# Side-chain swaps in a nanobody against a Prevotella putative quinol monooxygenase

A phenylalanine was the only aromatic residue in the binding site on this target, a putative quinol monooxygenase from Prevotella. It belonged to a helical surface of mixed hydrophobic and charged residues, and the site continued across a loop and a strand.

Target sequence: MIRLNVFFEVKDAAQTAEIKGLCQELVEKSLKDNGNVAYDYFVSGTREGVMMICETWQNEEVLKAHMAAEHFTTLVPKIEALTKNGLKLEQFAF

The binder was a 119-residue nanobody with three binding loops, CDR1, CDR2 and CDR3.

Starting sequence: EVQLVESGGGLVQPGGSLRLSCAASGFSLMLYYMSWVRQAPGKGLEWIGRIGLAGTTYYNPSLQSLVTISRDNSKNTLYLQMNSLRAEDTATYYCARNDFGNLDAMDYWGQGTTVTVSS

Modelled complex:
């Protein structure tokens, strides 16, 4: 299985509601993707504007399909545009 | 081991086109932001552009009409298409992996491939 921890920081605090809405839609659609084991977003309890998406996929093939899906290619660029420095991915195989 | 190997450079006539390749190994290309950078002889580094996780591309405005960045995740390979080449496009072209968490920095570089535009 593959675990992804995806960290990011909101560029402007005024955009926090917008980025959460985009993350909500990404989560809802990604949970339906073939081979998804877990998918959710989180907000840091101690650092304002710091967020994470936590994902688990059965294998690399289903992860590649997810990254090609319409909801990924549509929503991820919009999320990226609202971040200070893009998405920081930590990948683990288990 | 992370490795980036550029290829496809060479001699090309003014007005010509060229596609450069960057074969990545030791990591999955689709999980990283990737950039192309060039260096003309005796000059500093010039950023060409970047491709993001969803395939969105960003370009240096001065080069945007001349270049296209793409990738093939199944081959773990990044591409730079260059068109309407001019003598001033003579340079060593590098692919680089953007630093994890800083899009203005690169943590791994290829050795480069040289493009010479000359009649």
């Amino acid at each position: 299985m593959i675990r992804l921890n995806v960290f990011f920081e909101v560029k402007d605090a005024a955009q926090t509601a917008e980025i959460k809405g985009l993350c909500q839609e990404l989560v809802e659609k990604s949970l339906k993707d073939n081979g998804n084991v877990a998918y959710d977003y989180f907000v840091s309890g101690t650092r304002e504007g710091v967020m994470m998406i936590c994902e688990t996929w059965q294998n690399e093939e289903v992860l590649k399909a997810h990254m090609a899906a319409e909801h990924f290619t549509t929503l991820v660029p919009k999320i990226e545009a609202l971040t200070k420095n893009g998405l920081k991915l930590e990948q683990f195989a288990f | 081991e992370v490795q980036l190997v550029e290829s496809g450079g060479g001699l090309v006539q003014p007005g010509g086109s060229l596609r450069l390749s960057c074969a990545a190994s030791g990591f999955s290309l689709m999980l990283y932001y990737m950039s192309w950078v060039r260096q003309a002889p005796g000059k500093g580094l010039e950023w060409i552009g970047r491709i993001g996780l969803a395939g969105t591309t960003y370009y240096n405005p001065s080069l945007q009409s001349l270049v296209t960045i793409s990738r093939d995740n199944s081959k773990n390979t990044l591409y730079l298409q260059m068109n309407s080449l001019r003598a001033e496009d003579t340079a060593t072209y590098y692919c680089a992996r953007n630093d994890f968490g800083n899009l203005d920095a690169m943590d791994y570089w290829g050795q480069g491939t040289t493009v010479t535009v000359s009649s």

All structures and outcomes described here were computed predictions, and none was checked by experiment. Residues are numbered sequentially along each chain, without an antibody numbering scheme. Each variant was made from, and compared with, the incumbent, meaning the best design up to that point.

1. The CDR3 swaps F100R and G101L were together predicted to boost binding greatly. The binder's Phe100 had rested against Lys88, Leu89 and Glu90 of the target strand. Arg100 still touched Leu89, formed a backbone-to-backbone hydrogen bond with it, and hydrogen-bonded to target Gln91. Leu101, like the glycine before it, only grazed the target. The new hydrogen bonds offered a plausible explanation, although this variant could not separate the two swaps. Both were carried forward in the new incumbent.

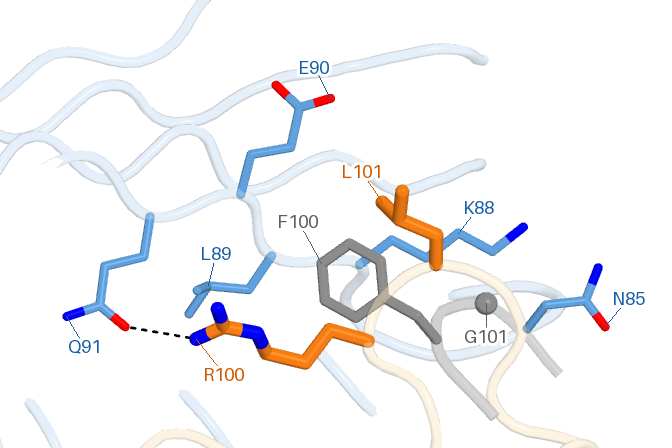
F100R and G101L beside target Asn85, Lys88, Leu89, Glu90 and Gln91, with old side chains in gray, new ones in orange and target residues in blue. Throughout, dashed lines are the polar contacts of just the one model drawn; the text follows the consensus of the predictions, so the two can differ.

2. Combining Y58N in CDR2 with R100L in CDR3 was expected to reduce affinity sharply. The binder's Tyr58 had only brushed target Glu80, whereas Arg100 had bonded to target Leu89 and Gln91. The variant could not be placed reliably on the target, so its contacts were unknown. Leucine has no side-chain hydrogen-bond donor, which may have mattered, but either swap could have contributed. Neither was kept.

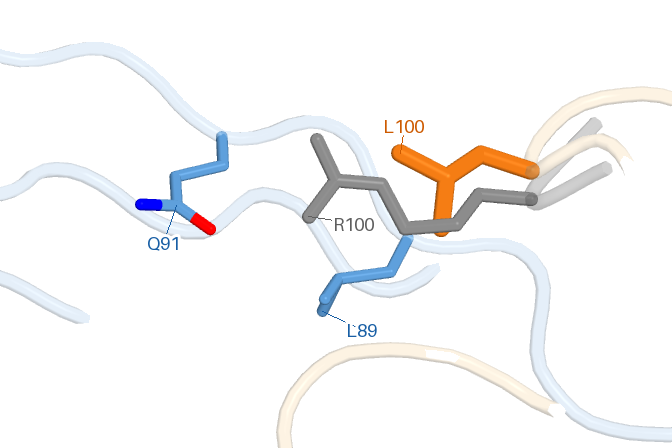
R100L with target Leu89 and Gln91.

3. Y33H in CDR1, paired with L53W in CDR2, was predicted to be deleterious. The binder's Tyr33 had hydrogen-bonded to target Glu80 and the backbone of Leu87, linking helix and loop, while the shorter His33 made no lasting contact. Binder Leu53 had touched target Leu87. Trp53 also reached Val6, Met67 and Leu89 and bonded to the Leu87 backbone, but neighbouring binder Ala54 lost target Phe72 and Val76. The tryptophan's added contacts apparently did not offset the losses, and the incumbent stayed.

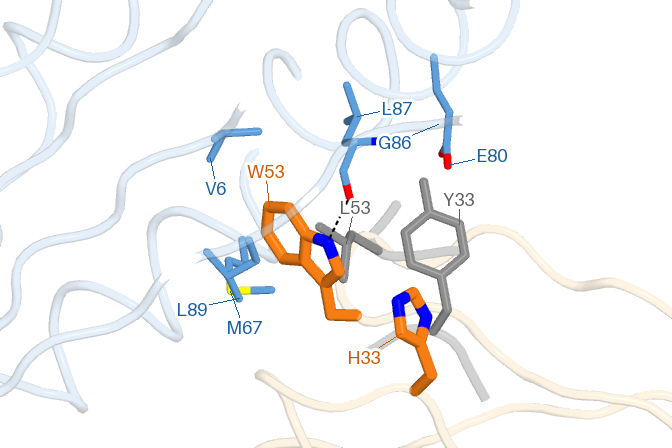
L53W and Y33H among target Val6, Met67, Glu80, Gly86, Leu87 and Leu89.

4. The CDR2 swap A54Q was predicted to diminish binding severely. The binder's Ala54 had nestled against Phe72, Val76 and Pro77 on the target's helical surface. Gln54 kept these neighbours and added Thr73, but CDR1 lost contacts with target Glu60 and Leu63. A longer, polar side chain probably suited this hydrophobic patch poorly and shifted the nanobody. Alanine was retained.

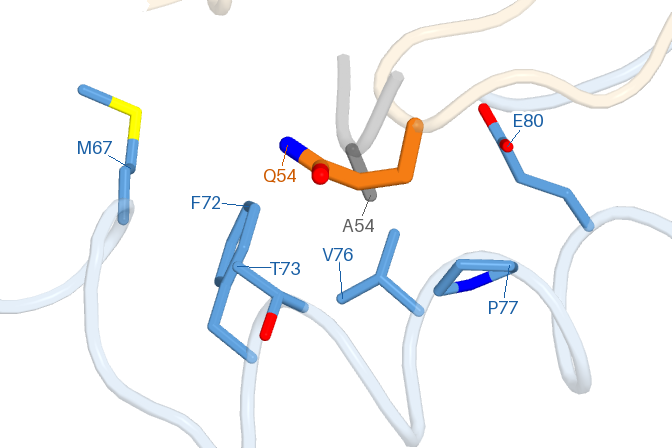
A54Q with target Met67, Phe72, Thr73, Val76, Pro77 and Glu80.

5. A variant carrying T57P and L101G was expected to reduce affinity. Neither threonine nor proline at CDR2 position 57 held a steady target contact, and both residues at CDR3 position 101 made only glancing ones. Elsewhere, binder Arg100 traded its packing against target Leu89 for Lys88. Direct contacts at the swapped positions did not explain the result, though proline restricts a backbone and glycine loosens it, so either might have altered a loop. Both swaps were dropped.

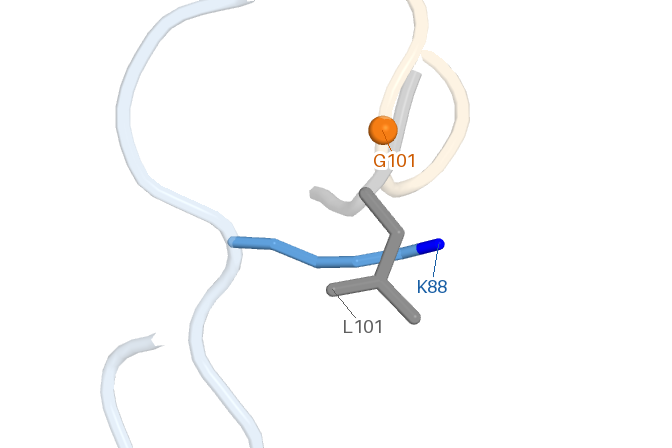
L101G near target Lys88, with the old binder laid onto the new pose.

6. M30F, in CDR1, was predicted to be beneficial. The binder's Met30 had lain against Leu63, Lys64 and Met67 of a target helix, and Phe30 preserved those contacts while extending to Glu60. A broad, rigid ring probably covered this surface more fully, including the nonpolar stems of its charged side chains. This variant became the incumbent.

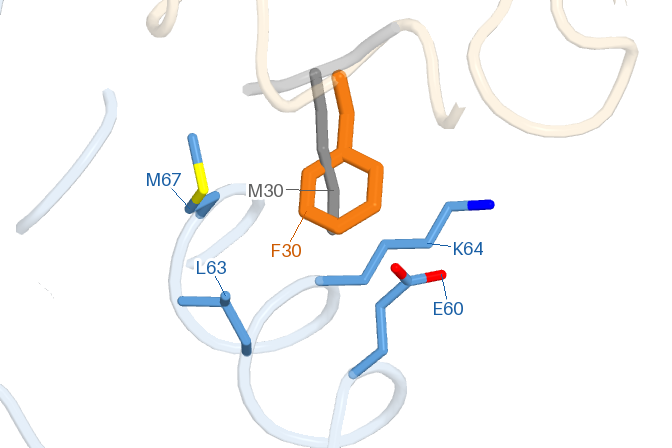
M30F against target Glu60, Leu63, Lys64 and Met67.

7. With A54I, affinity was expected to be greatly reduced. The binder's alanine had fitted against target Phe72, Val76 and Pro77, but no dependable model of the complex emerged for isoleucine. Because this hydrophobic replacement fared badly, as polar glutamine had, limited room seemed a likelier cause than polarity alone. The swap was discarded.

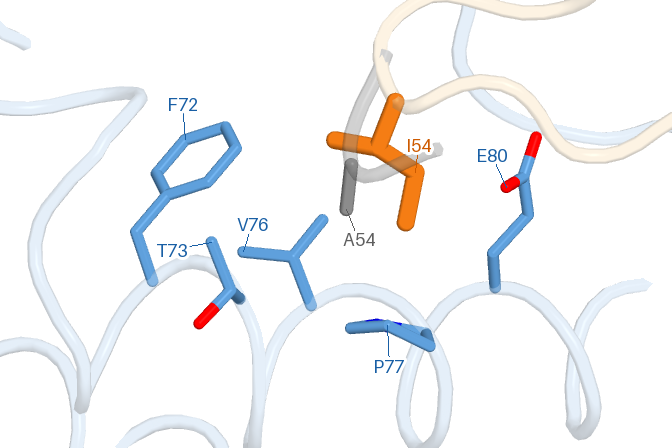
A54I with target Phe72, Thr73, Val76, Pro77 and Glu80.

8. The CDR2 swap T56N was expected to enhance affinity. The binder's Thr56 had only skimmed target Pro77 and Glu80, whereas Asn56 settled against the proline and hydrogen-bonded to the glutamate. Nearby, binder Leu53 gained contact with target Phe72, and binder Tyr58 with Glu80. Asparagine's amide reaches farther than threonine's hydroxyl and may have helped seat the whole loop. The swap was carried forward.

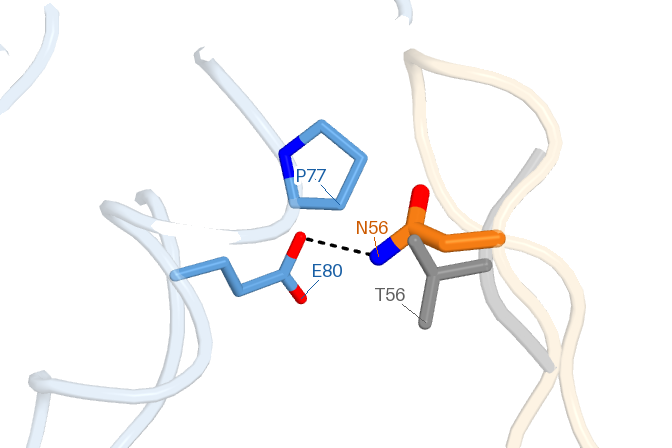
T56N beside target Pro77 and Glu80.

9. Y58K, also in CDR2, was predicted to be neutral. In the incumbent, Tyr58 both leaned on target Glu80 and hydrogen-bonded to it. Lys58 found no stable partner, despite carrying the opposite charge to that glutamate. The tyrosine's contacts therefore seemed dispensable, perhaps because binder Tyr33 and Asn56 already engaged the same residue. The incumbent was unchanged.

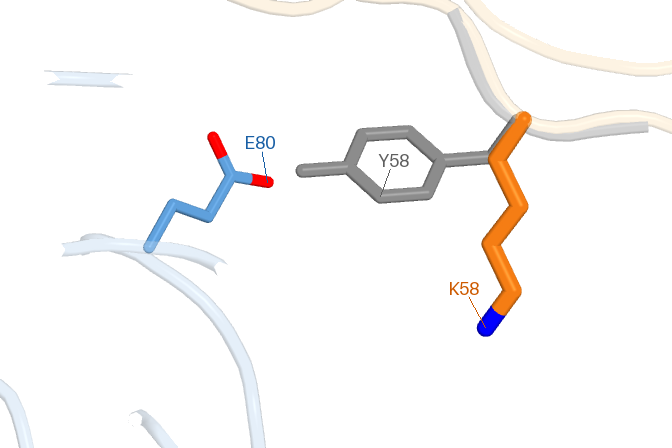
Y58K near target Glu80.

10. Together, N56T and R100Q were predicted to diminish binding. Binder Thr56 hydrogen-bonded to target Glu80 in this model but lacked asparagine's packing against Pro77. Binder Gln100 preserved the backbone bond and packing with target Leu89 but lost the bond to Gln91. Since N56T undid a favourable swap, the cost of glutamine itself remained uncertain. Neither change was adopted.

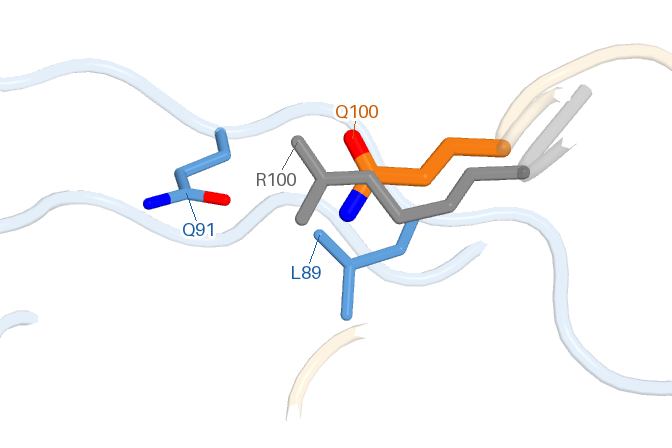
R100Q with target Leu89 and Gln91.

11. On its own, R100F was predicted to be strongly deleterious. Restoring the binder's original phenylalanine removed the hydrogen bonds to target Leu89 and Gln91 and left only faint contact with Lys88 and Leu89. Binder Leu53 also came away from target Met67 and Phe72. With Leu101 still present, this variant isolated the value of arginine, whose long, flexible, polar side chain seemed to suit the strand better than a ring. Arg100 stayed.

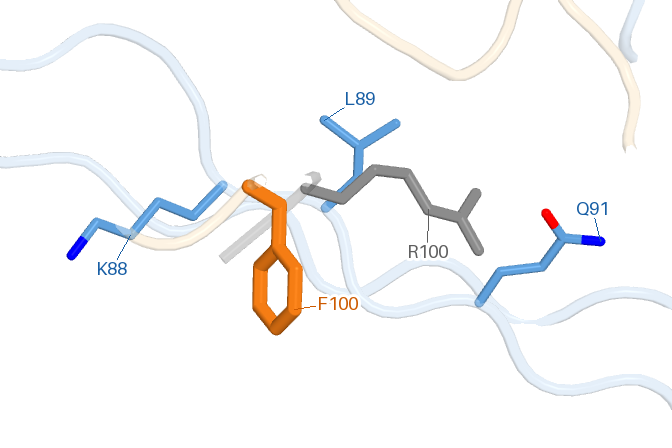
R100F beside target Lys88, Leu89 and Gln91.

12. A54R was expected to reduce affinity markedly. The binder's small contact with target Phe72, Val76 and Pro77 now had to accommodate a long, charged side chain, and no trustworthy bound arrangement was found. Polar, hydrophobic and charged replacements had all fared badly here, and the feature they shared was being larger than alanine. The incumbent stood.

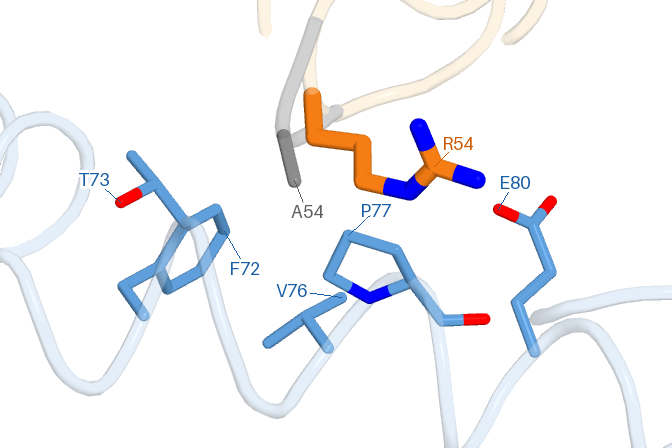
A54R with target Phe72, Thr73, Val76, Pro77 and Glu80.

13. In CDR3, L103F was predicted to diminish binding substantially. The binder's Leu103 had rested on Gly86 in the target loop, and Phe103 touched Asn85 as well. However, binder Tyr33 lost its packing against target Leu87, and binder Leu53 lost target Met67. The bulkier ring may have gained local contact by disturbing the fit elsewhere. Leucine was kept.

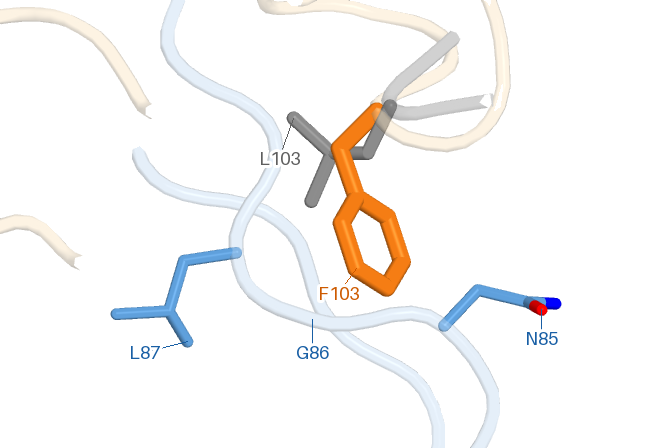
L103F against target Asn85, Gly86 and Leu87.

14. The CDR1 swap S28P was expected to leave affinity about the same. Binder Ser28 had hydrogen-bonded to target Glu60, and Pro28, which cannot donate such a bond, lay against that residue instead. Either the bond contributed little or the new packing compensated for it. Serine remained in the incumbent.

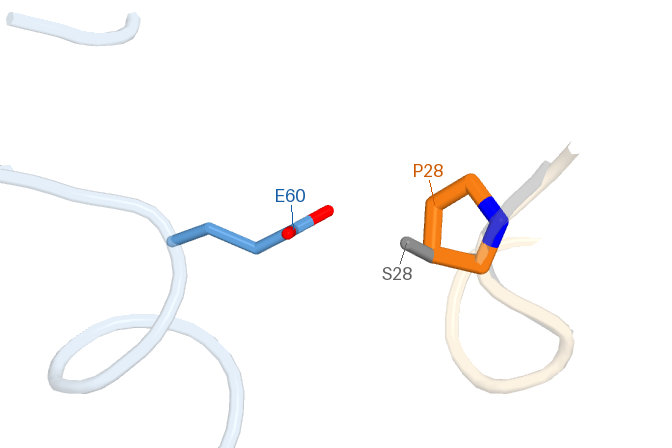
S28P beside target Glu60.

15. L31D, in the same loop, was predicted to be highly deleterious. The binder's Leu31 had made hydrophobic contact with target Leu63 and Met67, while the aspartate variant gave no reliable picture of the complex. A carboxylate is costly to strip of water, and those nonpolar neighbours would probably have offered nothing in return. The swap was rejected.

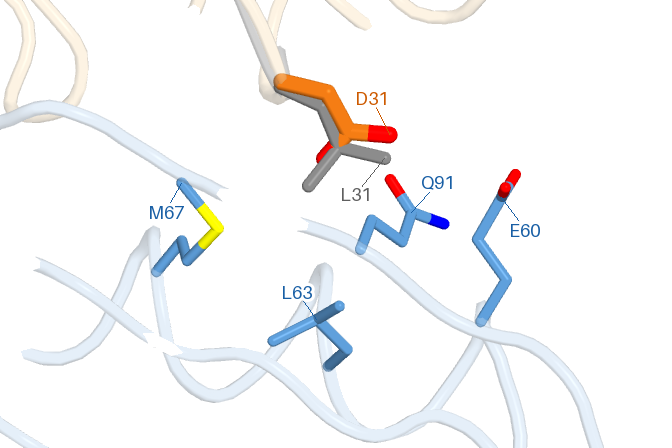
L31D near target Glu60, Leu63, Met67 and Gln91, with the variant laid onto the earlier design's pose.

16. Pairing L31S with R100T was predicted to diminish binding steeply. Short polar residues replaced both the binder leucine that touched target Leu63 and Met67 and the arginine that bonded to target Leu89 and Gln91. The resulting placement was too uncertain to reveal new contacts. Single swaps had shown both positions to be sensitive, so the loss could not be assigned to either one. Neither swap was retained.

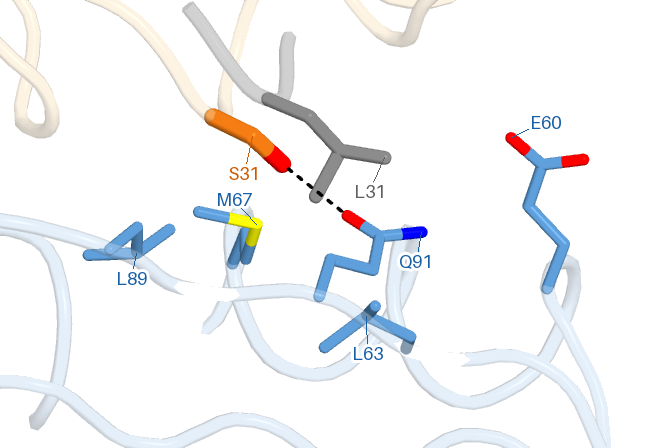
L31S with target Glu60, Leu63, Met67, Leu89 and Gln91.

The best design overall was variant 8, which carried M30F, T56N, F100R and G101L. It was predicted to bind far better than the starting nanobody, and its interface was modelled with confidence.

Final sequence: EVQLVESGGGLVQPGGSLRLSCAASGFSLFLYYMSWVRQAPGKGLEWIGRIGLAGNTYYNPSLQSLVTISRDNSKNTLYLQMNSLRAEDTATYYCARNDRLNLDAMDYWGQGTTVTVSS

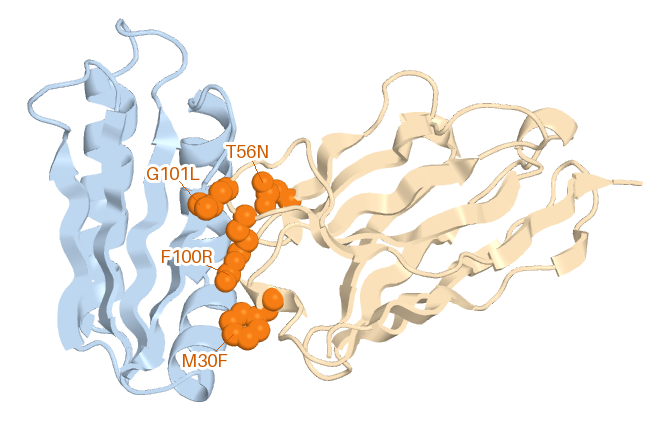
The whole final complex, with the target in pale blue, the binder in pale orange and the side chains that differ from the start as orange spheres.

Across the target's helices, the predictions favoured hydrophobic side chains matched to the available space. Binder position 30 did better with phenylalanine than methionine along the helix from Glu60 to Met67, and position 31 favoured leucine against target Leu63 and Met67. Position 54 appeared to need a very small residue, alanine, against target Phe72, Val76 and Pro77.

Elsewhere the predictions favoured well-placed hydrogen bonds. Arginine at binder position 100 paired with the backbone of target Leu89 and reached Gln91, while asparagine at 56 bonded to target Glu80 and covered Pro77. Binder Tyr33, Leu53 and Leu101 belonged to the best design too, although none was tested alone. Positions 28 and 58 each tolerated a swap that removed a hydrogen bond.

The changes to avoid, according to these predictions, were a larger residue at binder position 54, aspartate at 31, and phenylalanine at 100 or 103. Extra contacts at a swapped position were an unreliable guide, since several variants that gained them lost others across the interface and were predicted to bind less well.